Biochemist: The target is the acyl carrier protein from Streptococcus, a small helical protein that carries growing acyl chains during fatty acid synthesis. The binder is a nanobody. Everything we discuss, structures and outcomes alike, is computed; nothing here has been measured at the bench.
Target sequence: MTRQAIFEKVVAIAAEYLEEGVVLTEESSVQDGFADSVQLMEFIISLEDAFGIEISDDAVDQFSNLGSVVDYIEANIS
Starting nanobody: QVQLVETGGGLVQPGGSLRLSCTASGFTGRIRLGTWYRQAPGKQRELVAVILTIYGGTNYTDSVRGRFTISRDNTKNMVYLQMNSLKPEDTAVYYCNVNGRKSWGQGTQVTVSS

Here is the predicted structure of the unmutated complex.
Amino acid sequence: MTRQAIFEKVVAIAAEYLEEGVVLTEESSVQDGFADSVQLMEFIISLEDAFGIEISDDAVDQFSNLGSVVDYIEANIS
Amino acid sequence: QVQLVETGGGLVQPGGSLRLSCTASGFTGRIRLGTWYRQAPGKQRELVAVILTIYGGTNYTDSVRGRFTISRDNTKNMVYLQMNSLKPEDTAVYYCNVNGRKSWGQGTQVTVSS
Repeated sequence: MTRQAIFEKVVAIAAEYLEEGVVLTEESSVQDGFADSVQLMEFIISLEDAFGIEISDDAVDQFSNLGSVVDYIEANIS
Repeated sequence: QVQLVETGGGLVQPGGSLRLSCTASGFTGRIRLGTWYRQAPGKQRELVAVILTIYGGTNYTDSVRGRFTISRDNTKNMVYLQMNSLKPEDTAVYYCNVNGRKSWGQGTQVTVSS
């Protein structure tokens, strides 16, 4: 998958947890972008399912923005 | 293909205690998100308690805070709900969920009645 394709899929998944009309970019905050930690964890588990990868708790702690999520996925789906 | 089985419900007097158990089978990862919901007759299912592996978090709906305690045991793939100081208003079928999956078990009936 191209990096752009990964980003588009991540955005589609994130949108399930966010208000309509929210515009997501690679700079969008992960730690502050969800209503609560339950939504954040559900987002992470949805990413694991969609890409067939594991995302450790330590990795989740390190995510700053969606770009860092995409970087992680790109490095782990191969 | 996660299968959830809730146990531990029963009939109890007000002020009593019950411990609910949630067994997740067909599950090969660790429990990262555990939740308990309940549904009283004629009402919509409501969130009761949540436990997360990140941020050290538990949280509860206001009506049970201080009385109920959620916990998990990854070695047994189990989530628990300790219910103390039970009230008639806690009467419901209780359902667990693990990792935000859309699968639901049969639930376990809790009845609090004098």
Residues are numbered sequentially along each chain, not by an antibody scheme. Which part of the target is the site?

Structural biologist: Mostly helical surface between Ser37 and Asp61, plus loop residues Gln31, Ile53, Glu54 and Ile55. It mixes greasy side chains, such as Met41, Ile45 and Val60, with acidic ones, such as Glu42, Glu48, Asp49 and Asp57. The starting nanobody has no reliable modelled pose, so its contacts can't be read.

Biochemist: With the start as the reference, take Arg32Ile + Leu52Phe + Tyr55Glu. Arg32 is in CDR1, the other two in CDR2. What happens?

Structural biologist: The variant underperforms the reference in silico, a plain loss. It has no trustworthy pose either, so the contacts explain nothing. One inference is that Ile32 and Glu55 remove a positive charge and add a negative one, which suits an acidic surface poorly. The start remains the reference.

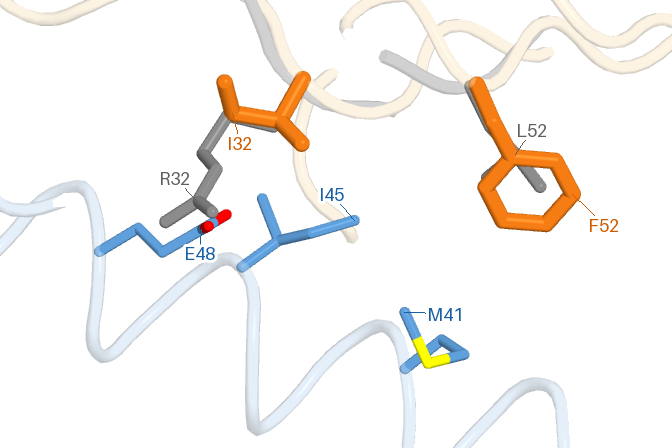
Close-up of Arg32Ile and Leu52Phe near target Met41, Ile45 and Glu48, with the old binder laid onto the new pose; old side chains are gray, new ones orange and target residues blue. In every panel, a dashed line is a polar contact in that particular model; the discussion ignores those that don't recur across predictions.

Biochemist: Next, Arg32Lys + Thr53Ser + Gly100Leu, touching CDR1, CDR2 and CDR3. The old contacts are still unknown.

Structural biologist: This variant far outperforms the start and becomes the reference. Now a confident pose appears. Lys32 lies against Met41, Ile44, Ile45 and Glu48, forms a salt bridge with Glu48, and its side chain hydrogen-bonds to the backbone of Ile55. Ser53 hydrogen-bonds to Asp57, and Leu100 rests on Glu42. Lysine's charge and long greasy stem plausibly suit that mixed patch, but the three mutations can't be credited separately.

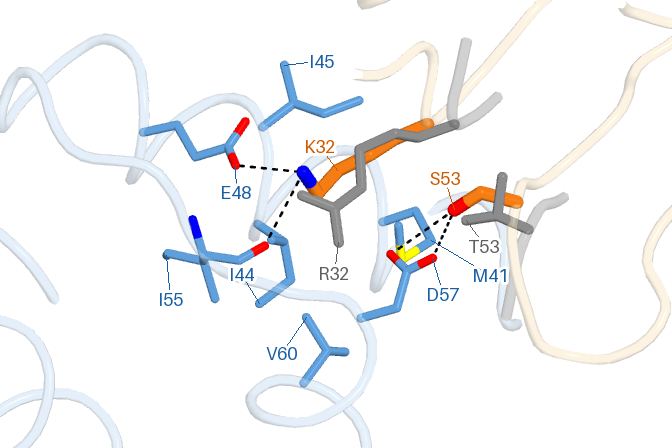
Close-up of Arg32Lys and Thr53Ser with target Met41, Ile44, Ile45, Glu48, Ile55, Asp57 and Val60.

Biochemist: On that reference, Ile54Leu + Tyr55Asn + Lys102Glu. In CDR2, Ile54 covers Met41, Asp57 and Val60, while Tyr55 covers Ser37, Leu40 and Met41. Lys102, in CDR3, has no steady contact.

Structural biologist: A large predicted loss, so the reference stands. Leu54 loses Val60, Asn55 holds nothing steadily, and Glu102 is as idle as the lysine was. Asparagine is small and polar, so it probably can't replace the tyrosine ring's cover.

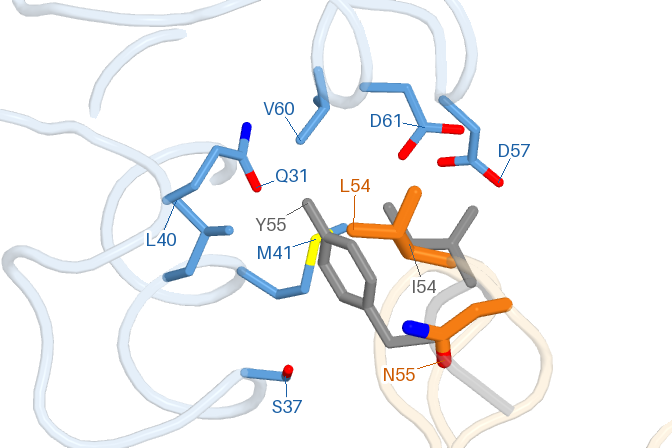
Close-up of Ile54Leu and Tyr55Asn with target Gln31, Ser37, Leu40, Met41, Asp57, Val60 and Asp61.

Biochemist: Gly29Ser + Ser53Met + Leu100Tyr? Gly29, in CDR1, only grazes Glu54; Ser53 hydrogen-bonds to Asp57; Leu100 sits on Glu42.

Structural biologist: It falls far short of the reference in silico, which is kept. The confident pose disappears, so there are no new contacts to read. Methionine can't make serine's side-chain hydrogen bond to Asp57, which may contribute.

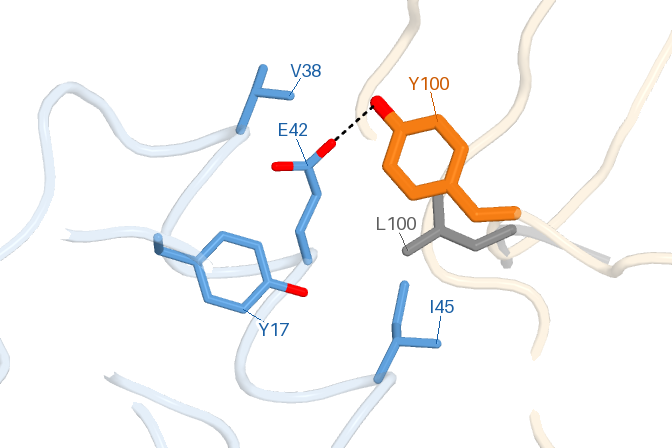
Close-up of Leu100Tyr with target Tyr17, Val38, Glu42 and Ile45.

Biochemist: Then Leu33Tyr + Tyr55Asn + Leu100Thr. Leu33, in CDR1, packs against Ile45; Tyr55 and Leu100 have the contacts already described.

Structural biologist: Again a large predicted loss, again without a dependable pose, and the reference is unchanged. All three mutations trade away greasy or aromatic surface or add polarity, a plausible problem, but nothing separates their effects.

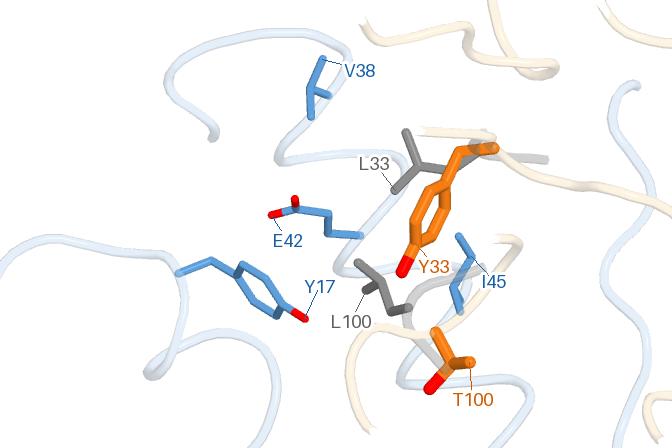
Close-up of Leu33Tyr and Leu100Thr with target Tyr17, Val38, Glu42 and Ile45, the variant laid onto the earlier design's pose.

Biochemist: A single mutation now: Ser53Asn. Serine's contact is the hydrogen bond to Asp57.

Structural biologist: The variant underperforms by a wide margin, and Ser53 stays. Yet Asn53 still hydrogen-bonds to Asp57, so the listed contacts don't explain the loss. Asparagine is larger, and the extra bulk may fit poorly.

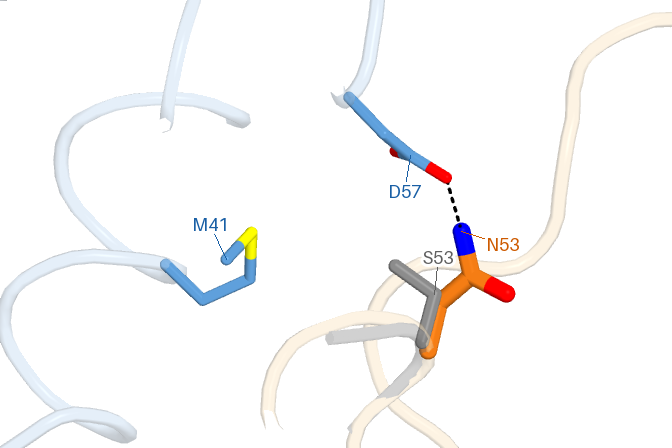
Close-up of Ser53Asn with target Met41 and Asp57.

Biochemist: Leu33Ile + Ile54Val + Tyr55Trp? These replace the Ile45 contact, the Met41, Asp57 and Val60 contacts, and the Ser37, Leu40 and Met41 contacts, respectively.

Structural biologist: The predicted loss is large, the pose can't be trusted, and the reference holds. All three replacements remain hydrophobic, so greasiness alone doesn't seem to be enough; shape and size may matter too.

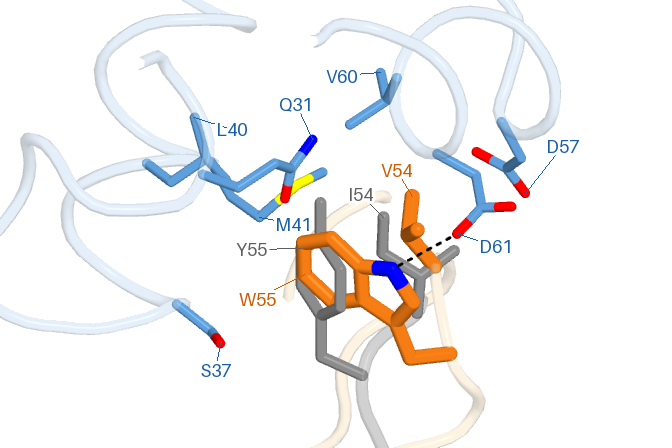
Close-up of Tyr55Trp and Ile54Val with target Gln31, Ser37, Leu40, Met41, Asp57, Val60 and Asp61.

Biochemist: Consider Leu52Tyr + Tyr55Asp + Leu100Phe. Leu52 packs against Ser37, Val38 and Met41, next to Tyr55's patch, and Leu100 covers Glu42.

Structural biologist: This one also trails the reference by a large margin and is dropped, with no confident pose. Asp55 gives up the ring and puts a negative charge near an acidic site, a likely handicap, though the other two mutations may share the blame.

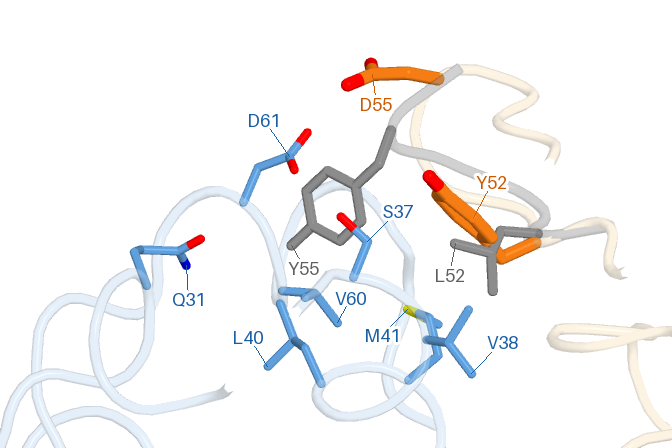
Close-up of Leu52Tyr and Tyr55Asp with target Ser37, Val38, Leu40, Met41, Gln31, Val60 and Asp61.

Biochemist: Leu100Tyr by itself? Leucine's partner is Glu42.

Structural biologist: It underperforms the reference plainly, though not drastically, so Leu100 stays. Tyr100 keeps the Glu42 contact and even adds a hydrogen bond to it. The contacts don't account for the loss.

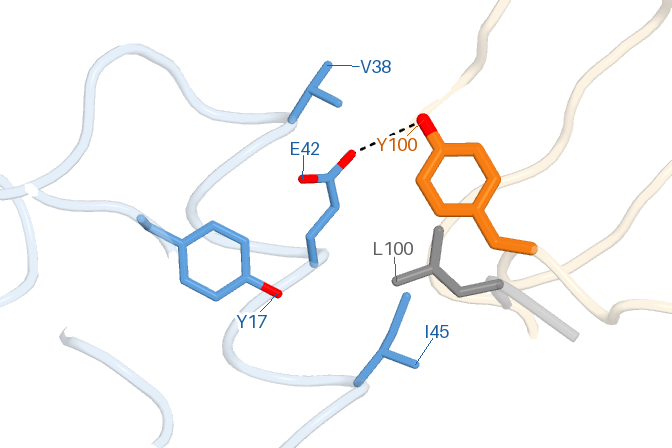
Close-up of Leu100Tyr with target Tyr17, Val38, Glu42 and Ile45.

Biochemist: And Leu100Gly, also alone, at the same Glu42 contact?

Structural biologist: Another plain predicted loss, with the reference retained. Gly100 has no steady target contact, and nearby Leu33 shifts from Ile45 to Val38. Without a side chain, glycine probably leaves that spot uncovered.

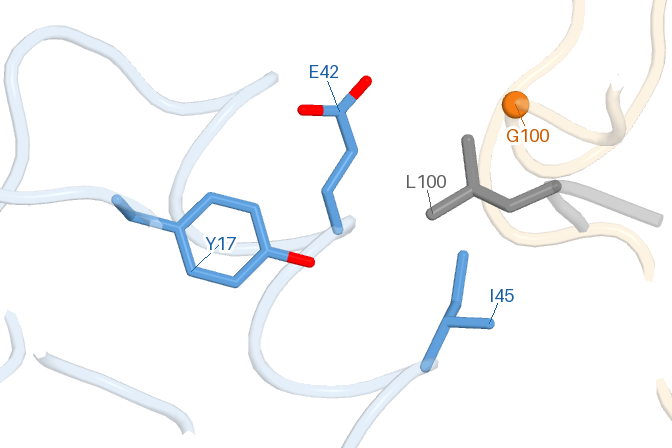
Close-up of Leu100Gly with target Tyr17, Glu42 and Ile45.

Biochemist: Back to CDR1 with Gly29Arg alone. Glycine makes only slight contact with Glu54.

Structural biologist: A plain predicted gain, and the variant becomes the new reference. Arg29 lies against Glu48 and Glu54 and forms salt bridges with Glu48 and Asp49. The backbone of neighbouring Arg30 also gains a hydrogen bond to Glu54. A long, positive side chain among acids is the likely reason.

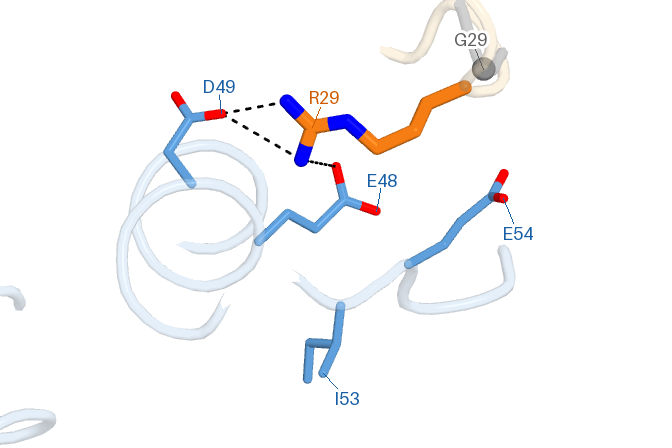
Close-up of Gly29Arg with target Glu48, Asp49, Ile53 and Glu54.

Biochemist: Keeping Arg29, try Tyr55Phe + Gly56Asn + Leu100Asn. Tyr55 now hydrogen-bonds to Gln31 besides covering Ser37, Leu40 and Met41. Gly56 touches nothing steadily, and Leu100 reaches Glu42 and Ile45.

Structural biologist: The variant outperforms the reference in silico, a plain gain, and takes its place. Phe55 keeps the packing but loses the Gln31 hydrogen bond. Asn56 still has no steady contact, and Asn100 hydrogen-bonds to Glu42. The aromatic ring's packing may matter more than the tyrosine hydroxyl, but the gain belongs to the three together.

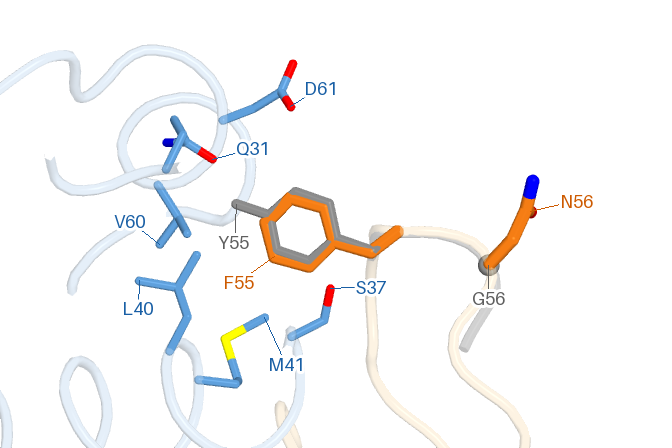
Close-up of Tyr55Phe and Gly56Asn with target Gln31, Ser37, Leu40, Met41, Val60 and Asp61.

Biochemist: From there, Arg29Lys + Leu52Phe + Phe55Trp. Arg29 bridges Glu48 and Asp49 and packs on Glu48 and Glu54; Leu52 and Phe55 cover their usual patches.

Structural biologist: A large predicted loss; the reference stays. Lys29 keeps only the Asp49 salt bridge, Phe52 retains all of leucine's contacts, and Trp55 keeps only Ser37. Tryptophan's larger ring system may settle less well here, but the mutations aren't separated.

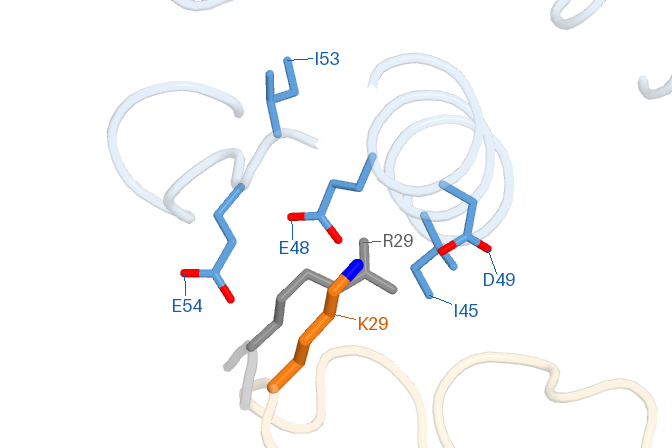
Close-up of Arg29Lys with target Ile45, Glu48, Asp49, Ile53 and Glu54.

Biochemist: Arg29His + Arg30Asn + Ile54Tyr? Arg30 contributes its backbone hydrogen bond to Glu54, and Ile54 covers Met41, Asp57 and Val60.

Structural biologist: It lags far behind the reference, which is kept. His29 and Asn30 make only glancing contacts. Tyr54 keeps isoleucine's contacts and adds Asp61, including a hydrogen bond, but Lys32 loses Met41 and Phe55 loses Ser37 and Leu40. Less positive charge facing the acids is one plausible cause.

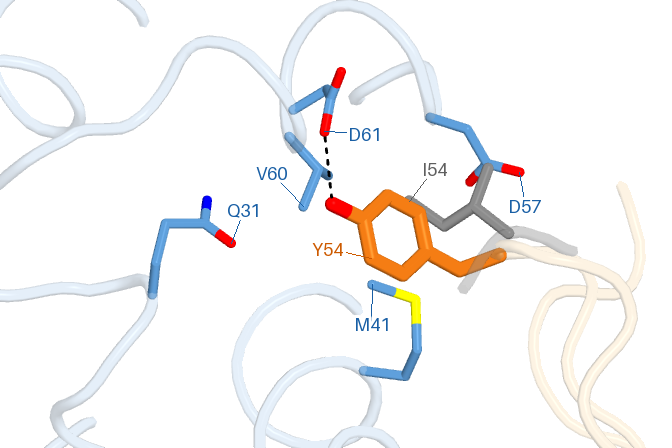
Close-up of Ile54Tyr with target Gln31, Met41, Asp57, Val60 and Asp61.

Biochemist: Leu33Ile + Leu52Phe + Asn99Arg. Leu33 and Asn99, the latter in CDR3, both pack against Ile45; Leu52 covers Ser37, Val38 and Met41.

Structural biologist: A large predicted loss, no reliable pose, and no change of reference. Arg99 would put a bulky charge where asparagine meets greasy Ile45, a possible mismatch, but the contacts can't confirm it.

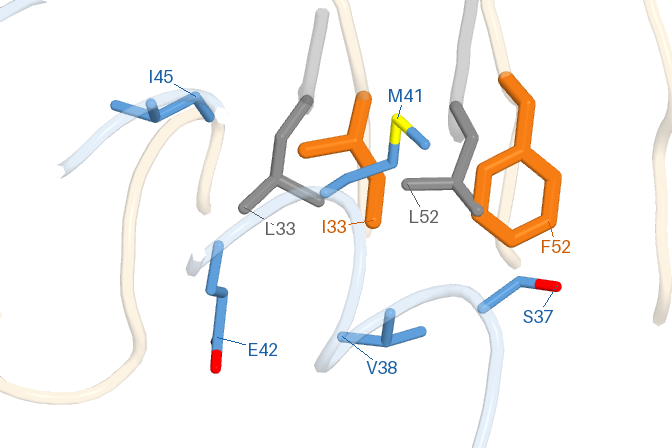
Close-up of Leu52Phe and Leu33Ile with target Ser37, Val38, Met41, Glu42 and Ile45.

Biochemist: Within CDR3, Asn99Trp + Asn100Thr + Arg101Lys. Asn99 meets Ile45, Asn100 hydrogen-bonds to Glu42, and Arg101 forms a salt bridge with Asp49.

Structural biologist: The variant underperforms by a large margin and isn't carried forward. Trp99 turns to Asp49, with packing and a hydrogen bond, while Thr100 and Lys101 have only weak contacts. Leu33 gains Val38 and Glu42, but Leu52 loses Val38. Losing two polar links to acidic residues is a reasonable suspect.

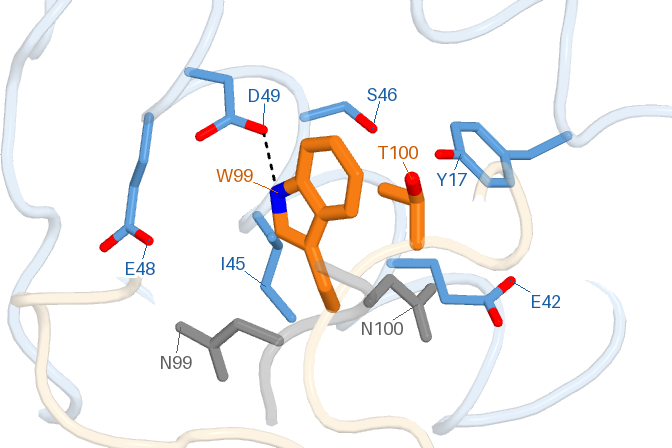
Close-up of Asn99Trp and Asn100Thr with target Tyr17, Glu42, Ile45, Ser46, Glu48 and Asp49.

Biochemist: So which design finishes as the overall best?

Structural biologist: The one that brought in Phe55, Asn56 and Asn100 on top of Arg29, Lys32 and Ser53. It is predicted to be far better than the start, with a confident interface.
Final nanobody: QVQLVETGGGLVQPGGSLRLSCTASGFTRRIKLGTWYRQAPGKQRELVAVILSIFNGTNYTDSVRGRFTISRDNTKNMVYLQMNSLKPEDTAVYYCNVNNRKSWGQGTQVTVSS

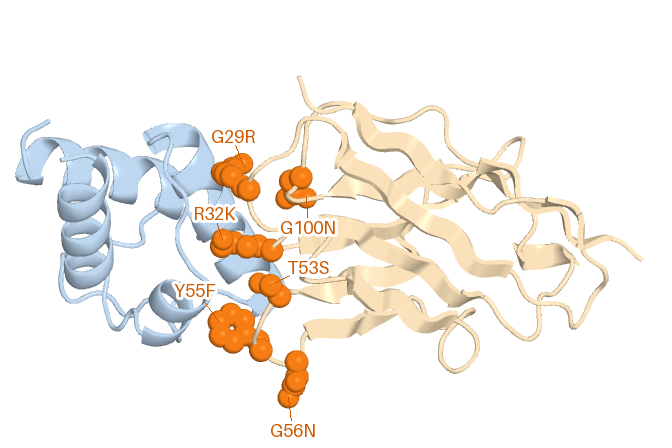
The whole final complex, with the target pale blue, the binder pale orange, and the side chains that differ from the start as orange spheres.

Biochemist: What does this target want from a binder?

Structural biologist: The predictions favor positive charge facing the acids and snug greasy cover between them. At position 29, arginine is the clearest gain, since it is tested alone; lysine and histidine appear only in losing combinations. Lys32 serves both the acidic and greasy parts, and Arg101 reaches Asp49.

For greasy cover, they favor Leu33, Leu52 and Ile54, with a tyrosine or phenylalanine ring at 55. Replacements there all come in losing groups, so the individual blame is uncertain.

Position 53 favors a small serine: asparagine alone costs a lot despite keeping the Asp57 hydrogen bond. At 100, leucine beats tyrosine and glycine in single swaps, while asparagine succeeds only as part of a group. Asn99 sits by Ile45, and its replacements also fail only in groups.

What to avoid, on these predictions, is extra bulk at 53, an empty position 100, and, more tentatively, small polar or acidic residues at 55 or weaker positive charge at 29. Keeping a contact is no guarantee either, as Ser53Asn shows.